Student: The target is a GrdX family protein from Zhenpiania hominis, possibly just one domain of it: MCYMIITNNPEVERYVKRKKKQFIVSKRNGTVKEVVMETRRLLMEGWSLVCDPLGGRKERANPYLTVVVGRNGTLESITCDVLRVEQLLDIYYRNRSYLEGLSERQRMDYSAIDCSLTCGALDKL

The starting binder is a nanobody, numbered sequentially along its chain: QVQLVESGGGLVQAGGSLRLSCAASGSDTSGYLMGWYRQAPGKQRELVAAILTDSRTKYADSVKGRFTLSRDNAKNTVYLQMNSLKPEDTAVYYCNVILGRRYWGQGTQVTVSS

Predicted complex (target, then binder):
């Protein structure tokens, strides 16, 4: 077992369980915070980020977050990877009012965007 | 804004012990990753030890079994107990917290004489 996917996005969970069964998915209920909390725990247990959680974007305000970790963590990767996921949480909190006001259609669009980025990342593994 | 103040450094003979403290102010650091880095002259700053919770710690191989990192969330403080010190441990030791971004202390000098 080489990879784990941590997400609060139901569409990512559904996609992985259906189309990418070789990956383990850990579905978190709640916000970006719950995804970051679980990711930090895993980073301390020998996991490391294997994909850019922003998918190449500089900043992204999204109610959903998907993180992919691999079993190749080192002491040196811990603080860099923690910093990266903390930055994602900070982006979420700075935009919380906007994100809490999204319509159902907008939430579906954000979910699809997160899922599309995840699919692209998993195809490269 | 988080401010970090290190203390406890000094000059010690090889085989001796020191206890470093890092007091945080401005925000509660509970649940965030805190750690100690060190930088010897002419070298890059390297992570020595990190703590996420009271029981979730990691250490550089060079200090395992000799250094112990702990935190007291009530005092918003982390401690690095440094035992069996070697001349190779000589460095400026910096405290760090990751709380949205990296915050650094100003460092405390540890000098281990042979």
């Amino acid at each position: 077992m080489c990879y784990m996917i941590i997400t609060n996005n139901p569409e990512v969970e559904r996609y992985v369980k259906r189309k990418k069964k070789q990956f383990i998915v850990s579905k978190r209920n709640g916000t970006v915070k719950e995804v970051v909390m679980e990711t930090r725990r895993l980073l301390m247990e020998g996991w490391s980020l294997v994909c850019d959680p922003l998918g190449g974007r500089k900043e992204r305000a999204n109610p959903y977050l998907t993180v992919v970790v691999g079993r190749n963590g080192t002491l040196e990767s811990i603080t860099c990877d923690v910093l990266r996921v903390e930055q994602l949480l900070d982006i979420y909190y700075r935009n919380r009012s906007y994100l809490e006001g999204l319509s159902e259609r907008q939430r579906m669009d954000y979910s699809a965007i997160d899922c599309s980025l995840t699919c692209g990342a998993l195809d490269k593994l | 804004q988080v401010q970090l103040v290190e203390s406890g450094g000094g000059l010690v003979q090889a085989g001796g012990s020191l206890r470093l403290s890092c007091a945080a102010s401005g925000s509660d650091t509970s649940g965030y990753l805190m750690g100690w880095y060190r930088q010897a002259p002419g070298k890059q700053r390297e992570l020595v030890a990190a703590i996420l919770t009271d029981s979730r710690t990691k250490y550089a191989d060079s200090v395992k079994g000799r250094f112990t990192l702990s935190r007291d969330n009530a005092k918003n403080t982390v401690y690095l107990q440094m035992n069996s010190l070697k001349p190779e441990d000589t460095a400026v030791y910096y405290c760090n917290v990751i709380l949205g971004r990296r915050y650094w202390g100003q460092g405390t000098q540890v000098t281990v004489s042979s």

Where do they meet?

Tutor: On a mostly helical site. The target offers Arg40, Arg41, Met44 and Glu45 along one stretch, and Leu75, Ile78, Thr79, Val82, Leu83 and Glu86 along another, so greasy side chains lie among charged ones. All three of the binder's CDR loops take part, as do its framework residues Tyr37 and Leu47. Every structure and binding outcome here is computed, not measured. Each candidate is compared with the parent sequence, meaning the best design so far.

Student: What do the replacements L33W, L52N and Y59G do together?

Tutor: The modelled interface deteriorates sharply, and the binder has no reliable placement. In the parent, CDR1's Leu33 rests on target Met44, Thr79 and Val82, while in CDR2 Leu52 lies against target Arg40 and Met44, and Tyr59 grazes target Leu75. Tryptophan adds bulk, asparagine adds polarity and glycine loosens the backbone, so any could be responsible.

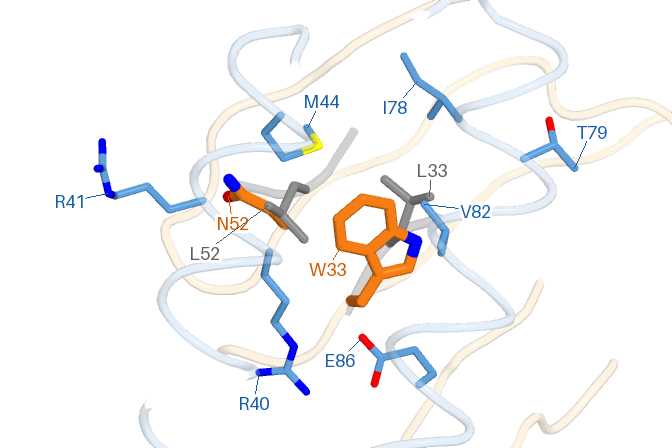
L33W and L52N near target Arg40, Met44, Thr79 and Val82, with old side chains gray, new ones orange and target residues blue. Throughout, dashed lines are the polar contacts of just the one model drawn; some don't hold up in repeat predictions, and the text doesn't count them.

Student: And L52E alone?

Tutor: Predicted affinity is far lower, with no dependable pose. Glutamate might seem a good partner for target Arg40, but the leucine also covers target Met44, and a charge probably suits that nonpolar surface poorly.

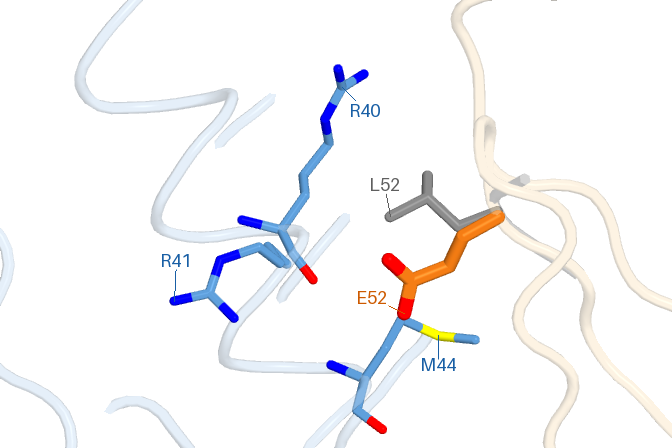
L52E overlaid on the parent's pose, beside target Arg40, Arg41 and Met44.

Student: How about G31S, L33I and T57V?

Tutor: The set is predicted to destabilize the complex severely. CDR1's Gly31 hydrogen-bonds through its backbone to target Arg40, and CDR2's Thr57 only brushes target Met44. Serine could restrict the loop, or isoleucine could fit Leu33's niche badly, but without a trustworthy pose the cause stays open.

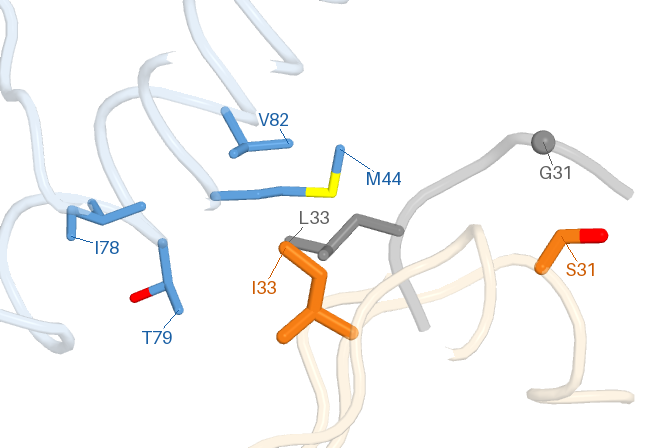
L33I and G31S, shown with target Met44, Ile78, Thr79 and Val82.

Student: What comes of G31D, K58M and I98M?

Tutor: The predicted effect is strongly negative, and the binder's position becomes uncertain. Besides altering Gly31, this changes CDR2's Lys58, which leans on target Met44 and Ile78, and CDR3's Ile98, which touches target Thr79, Val82, Leu83 and Glu86. The three effects can't be separated here.

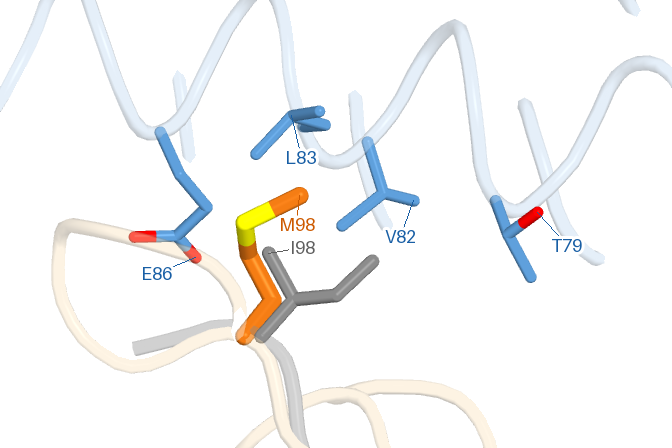
I98M superimposed on the parent's pose, with target Thr79, Val82, Leu83 and Glu86.

Student: What if I98M is the only replacement?

Tutor: It is expected to reduce affinity greatly, again leaving no credible pose. Methionine is still hydrophobic but more flexible, so perhaps this parent depends on isoleucine's firmer shape against the target helix.

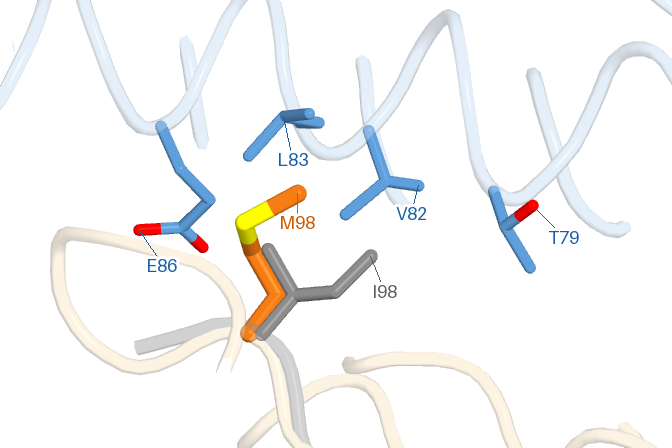
I98M placed on the parent's pose, against target Thr79, Val82, Leu83 and Glu86.

Student: How does R102Q fare?

Tutor: Predicted affinity falls steeply. CDR3's Arg102 hydrogen-bonds to target Thr79 and lies against both it and target Leu83. Shorter, neutral glutamine might not keep that hold, though the model is too uncertain to show it.

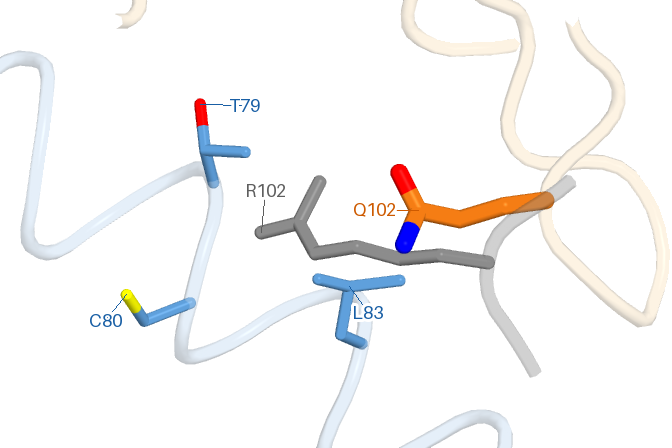
R102Q near target Thr79, Cys80 and Leu83.

Student: What about Y32R, in CDR1?

Tutor: The modelled interface deteriorates badly, and no convincing arrangement emerges. Tyr32 rests against target Glu86. Arginine could in principle pair with that acid, but it gives up the aromatic ring and may bring positive charge near target Arg40.

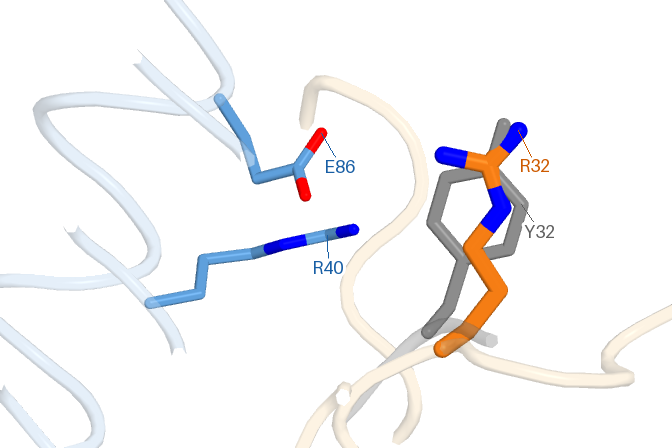
Y32R laid onto the parent's pose, with target Arg40 and Glu86.

Student: And T57Y?

Tutor: Its predicted effect is heavily negative, with the placement unresolved. Thr57's faint contact with target Met44 doesn't explain that. A large ring may crowd the site or disturb CDR2.

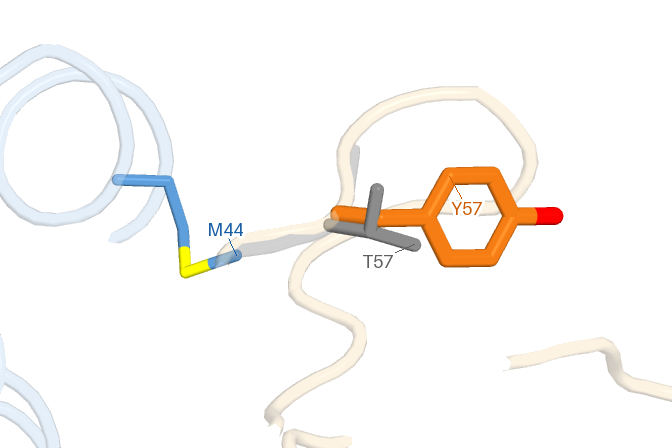
T57Y overlaid on the parent's pose near target Met44.

Student: What happens with L33T?

Tutor: It is predicted to destabilize the complex markedly, leaving no reliable pose. Threonine is shorter and more polar than leucine, so it probably fills the space between target Met44 and Val82 less well.

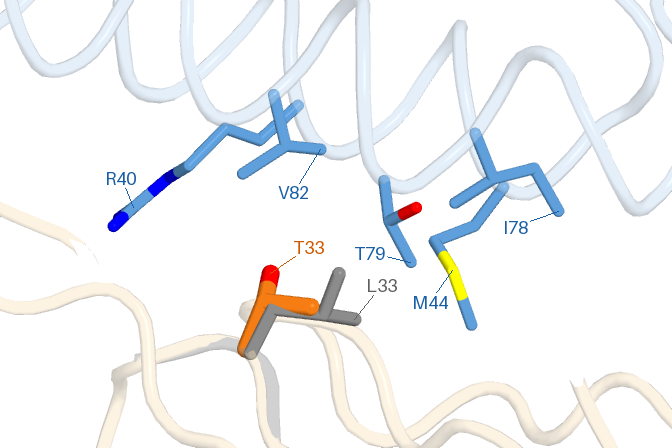
L33T set on the parent's pose, among target Met44, Ile78, Thr79 and Val82.

Student: What does A50S do?

Tutor: Predicted affinity is much lower, and the pose is in doubt. CDR2's Ala50 hardly reaches target Met44, so the contacts say little. Possibly a hydroxyl is unwelcome beside this greasy surface.

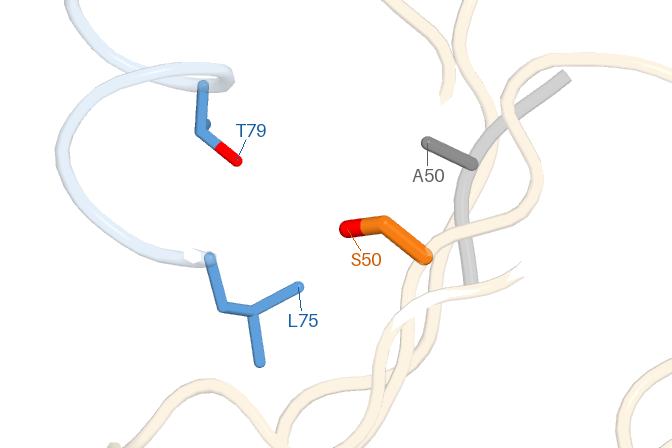
A50S with target Leu75 and Thr79.

Student: How do K58R, R101K and R102Q do in combination?

Tutor: The modelled interface improves, and this candidate becomes the parent sequence. Arg58 keeps the lysine's packing on target Met44 and Ile78 and adds a hydrogen bond to the Met44 backbone. In CDR3, Lys101 only skims target Leu83, as the arginine does. Gln102 stays on Leu83 but loses the hydrogen bond and packing with target Thr79, and the binder's Leu33 also lets go of Thr79. The new bond is a plausible source of the gain, but no candidate isolates it. Since R102Q alone is strongly unfavorable in the models, its surroundings evidently matter.

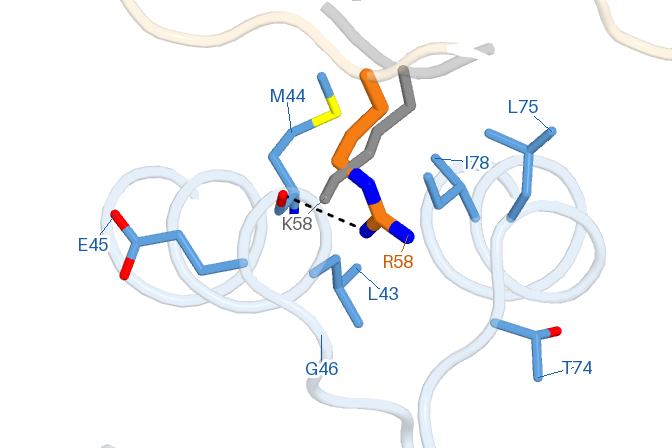
K58R beside target Leu43, Met44, Glu45, Gly46 and Ile78.

Student: On that parent, what does I98V do?

Tutor: Predicted affinity is essentially unchanged, so it isn't kept. The smaller valine holds target Val82 and Leu83 but no longer reaches target Thr79. Meanwhile the binder's Gln102 picks up Thr79 and its Leu33 gains target Ile78, which may compensate.

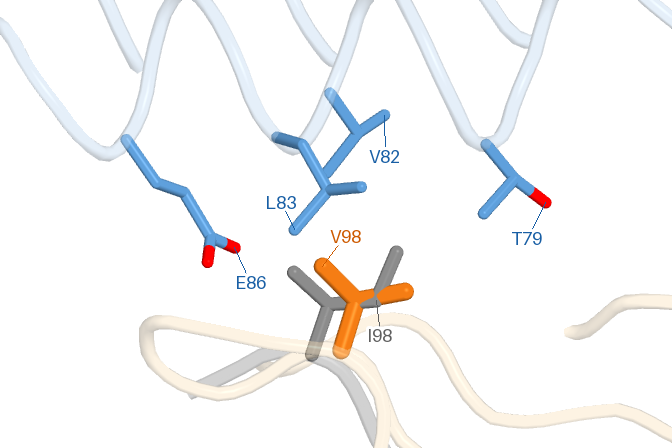
I98V facing target Thr79, Val82, Leu83 and Glu86.

Student: What about L33M, K101L and Q102Y?

Tutor: Together they are expected to reduce affinity drastically, and the pose becomes unreliable. Leu33 sits on target Met44 and Val82, Gln102 sits on target Leu83, and Lys101 is peripheral. Nonpolar or aromatic side chains look compatible with that surface, so shape may be the trouble, though at which position is unclear.

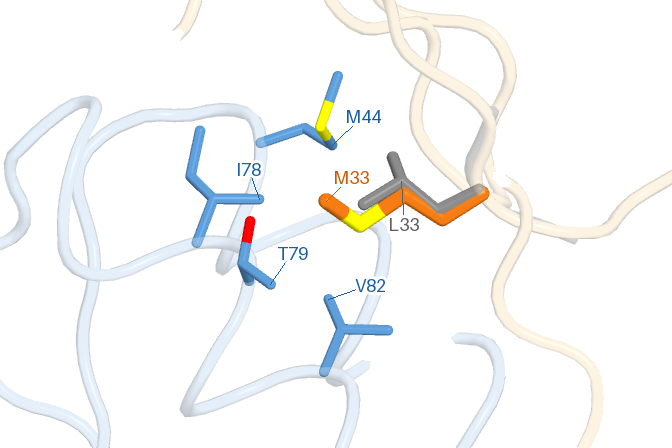
L33M superimposed on the parent's pose, with target Met44, Ile78, Thr79 and Val82.

Student: And Q102F by itself?

Tutor: The modelled interface deteriorates severely, with no settled placement. Phenylalanine might be expected to suit target Leu83, but a rigid ring may not fit where a slender, polar glutamine does.

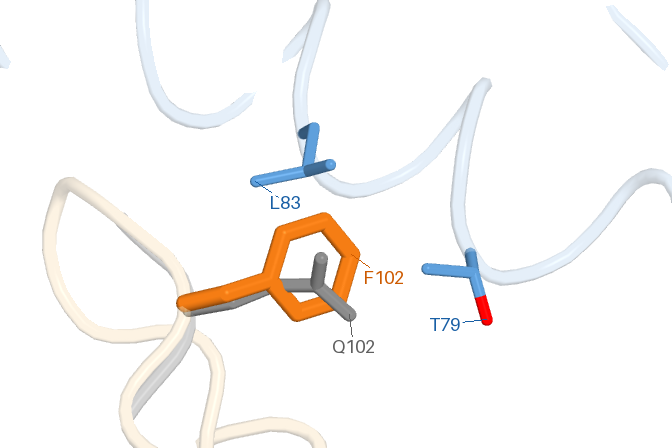
Q102F laid onto the parent's pose near target Thr79 and Leu83.

Student: What is the result of G31D, L33T and L52Y?

Tutor: The predicted effect is strongly negative, and no pose is dependable. The binder's backbone link to target Arg40 and both its leucines on target Met44 are all at stake. L33T, already unfavorable alone on the starting sequence, is a suspect, but the others may contribute.

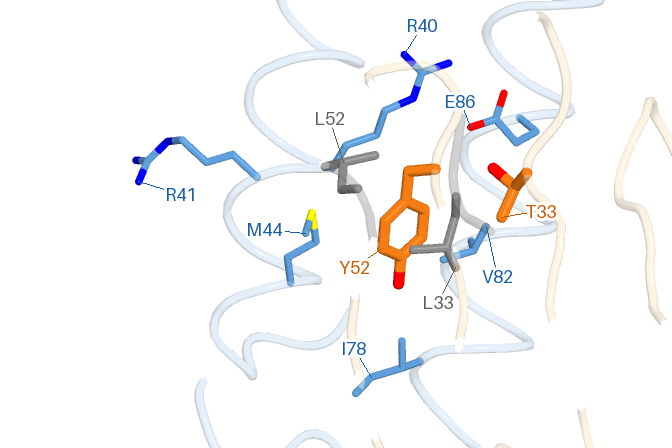
L52Y and L33T among target Arg40, Arg41, Met44, Ile78 and Val82.

Student: How about R56L, in CDR2?

Tutor: It is predicted to stabilize the complex and is carried forward. Arg56 lies against target Arg41, putting positive charges close together, and its salt bridge to target Glu45 in the starting design is absent in this parent. Leucine packs on Arg41, Met44 and Glu45 of the target. The gain probably comes from relieving repulsion and covering more nonpolar surface, including the carbon stems of those charged side chains.

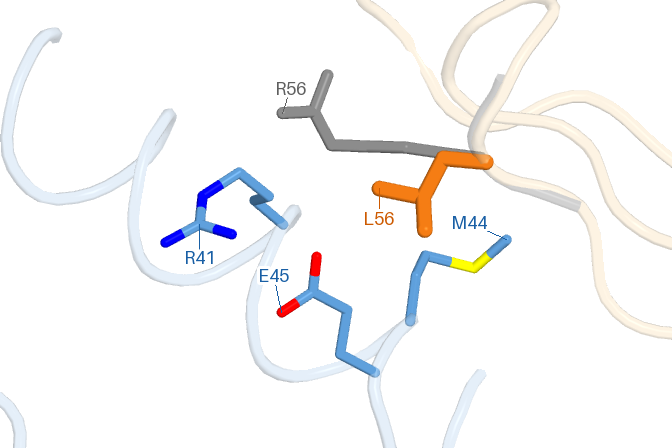
R56L against target Arg41, Met44 and Glu45.

Student: What does L33D do?

Tutor: Predicted affinity drops a long way, and the binder can't be placed with confidence. Aspartate would put a short, charged group where leucine meets target Met44 and Val82, and neither can repay the cost of stripping away its water.

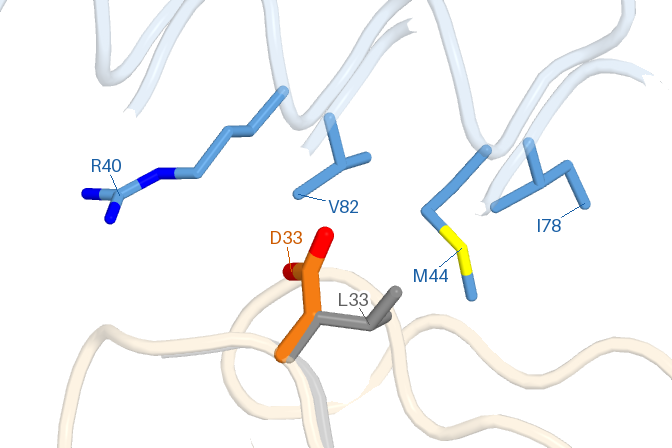
L33D overlaid on the parent's pose, with target Arg40, Met44, Ile78 and Val82.

Student: And I98M on the present parent?

Tutor: Here it is expected to enhance affinity, and it joins the parent sequence. Methionine keeps isoleucine's contacts with target Thr79, Val82 and Leu83 and gives up target Glu86. Elsewhere, the binder's Tyr32 now packs on target Arg40, and its Ala50 on target Met44, suggesting a slightly different seating. The same replacement is very unfavorable on the starting sequence, so the intervening changes may let the binder accommodate a flexible side chain.

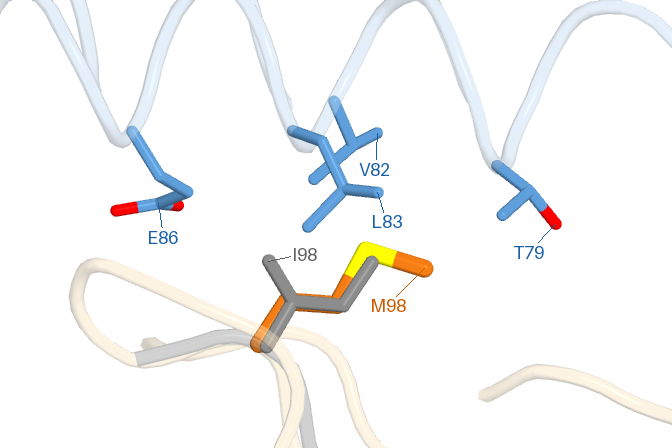
I98M alongside target Thr79, Val82, Leu83 and Glu86.

Student: What about Y32L, L52F and L56F?

Tutor: The modelled interface deteriorates greatly, with no trustworthy pose. Tyr32 spans target Arg40 and Glu86, while Leu52 and Leu56 both lie on target Arg41 and Met44. Two neighboring rings could crowd that patch, or the loss of tyrosine could matter; this candidate can't distinguish them.

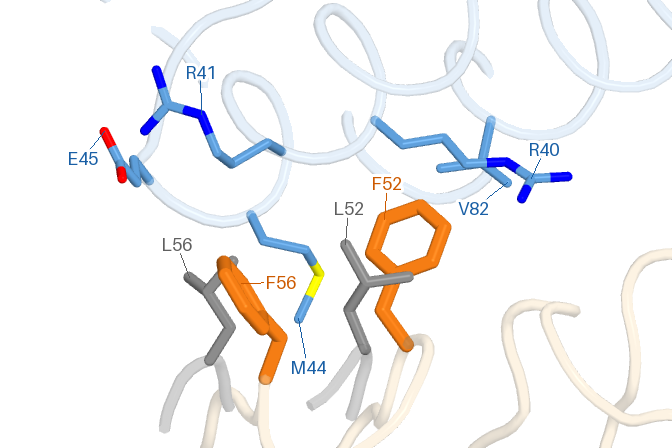
L56F and L52F near target Arg40, Arg41, Met44 and Glu45.

Student: Which design is best overall?

Tutor: The one carrying R56L, K58R, I98M, R101K and R102Q. Its predicted affinity is far higher than the starting binder's, and its modelled interface is confident: QVQLVESGGGLVQAGGSLRLSCAASGSDTSGYLMGWYRQAPGKQRELVAAILTDSLTRYADSVKGRFTLSRDNAKNTVYLQMNSLKPEDTAVYYCNVMLGKQYWGQGTQVTVSS

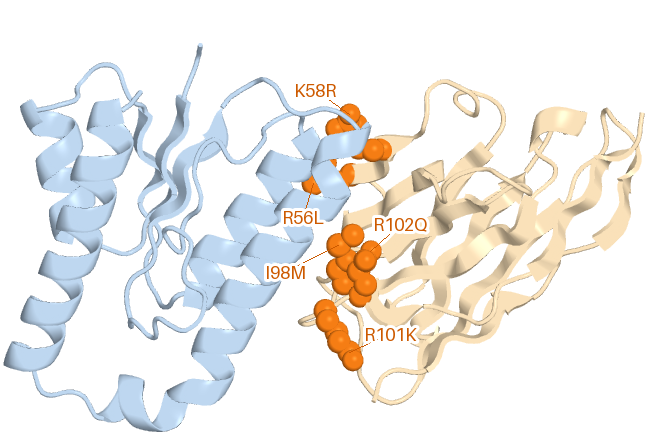
The final complex, with the target pale blue, the binder pale orange and side chains that differ from the start as orange spheres.

Student: So what does this target want from a binder?

Tutor: The predictions favor well-fitted nonpolar cover around target Met44, supplied by the binder's Leu33, Ala50, Leu52, Leu56 and the stem of Arg58. Leucine at 56 is preferred to a positive charge beside target Arg41. Arg58 also reaches target Ile78, but its hydrogen bond to the Met44 backbone is absent from the final model, so that bond may be dispensable.

Along target Thr79, Val82 and Leu83, the models favor a hydrophobic side chain at binder position 98, with methionine preferred only in the later background. Gln102 lies on Leu83, though it is favored only in company with other replacements. The binder's Tyr32 covers target Arg40 and Glu86. Its Gly31 backbone and Tyr37 hydrogen-bond to target Arg40 and Thr79 respectively, and its Leu47 rests on target Leu75, though positions 37 and 47 are untested.

The predictions argue against polar or charged groups at binder positions 33 and 50, acid at 52, arginine at 32, and aromatic rings at 57 or 102. They also warn against assuming that a replacement behaves the same way on a different parent sequence.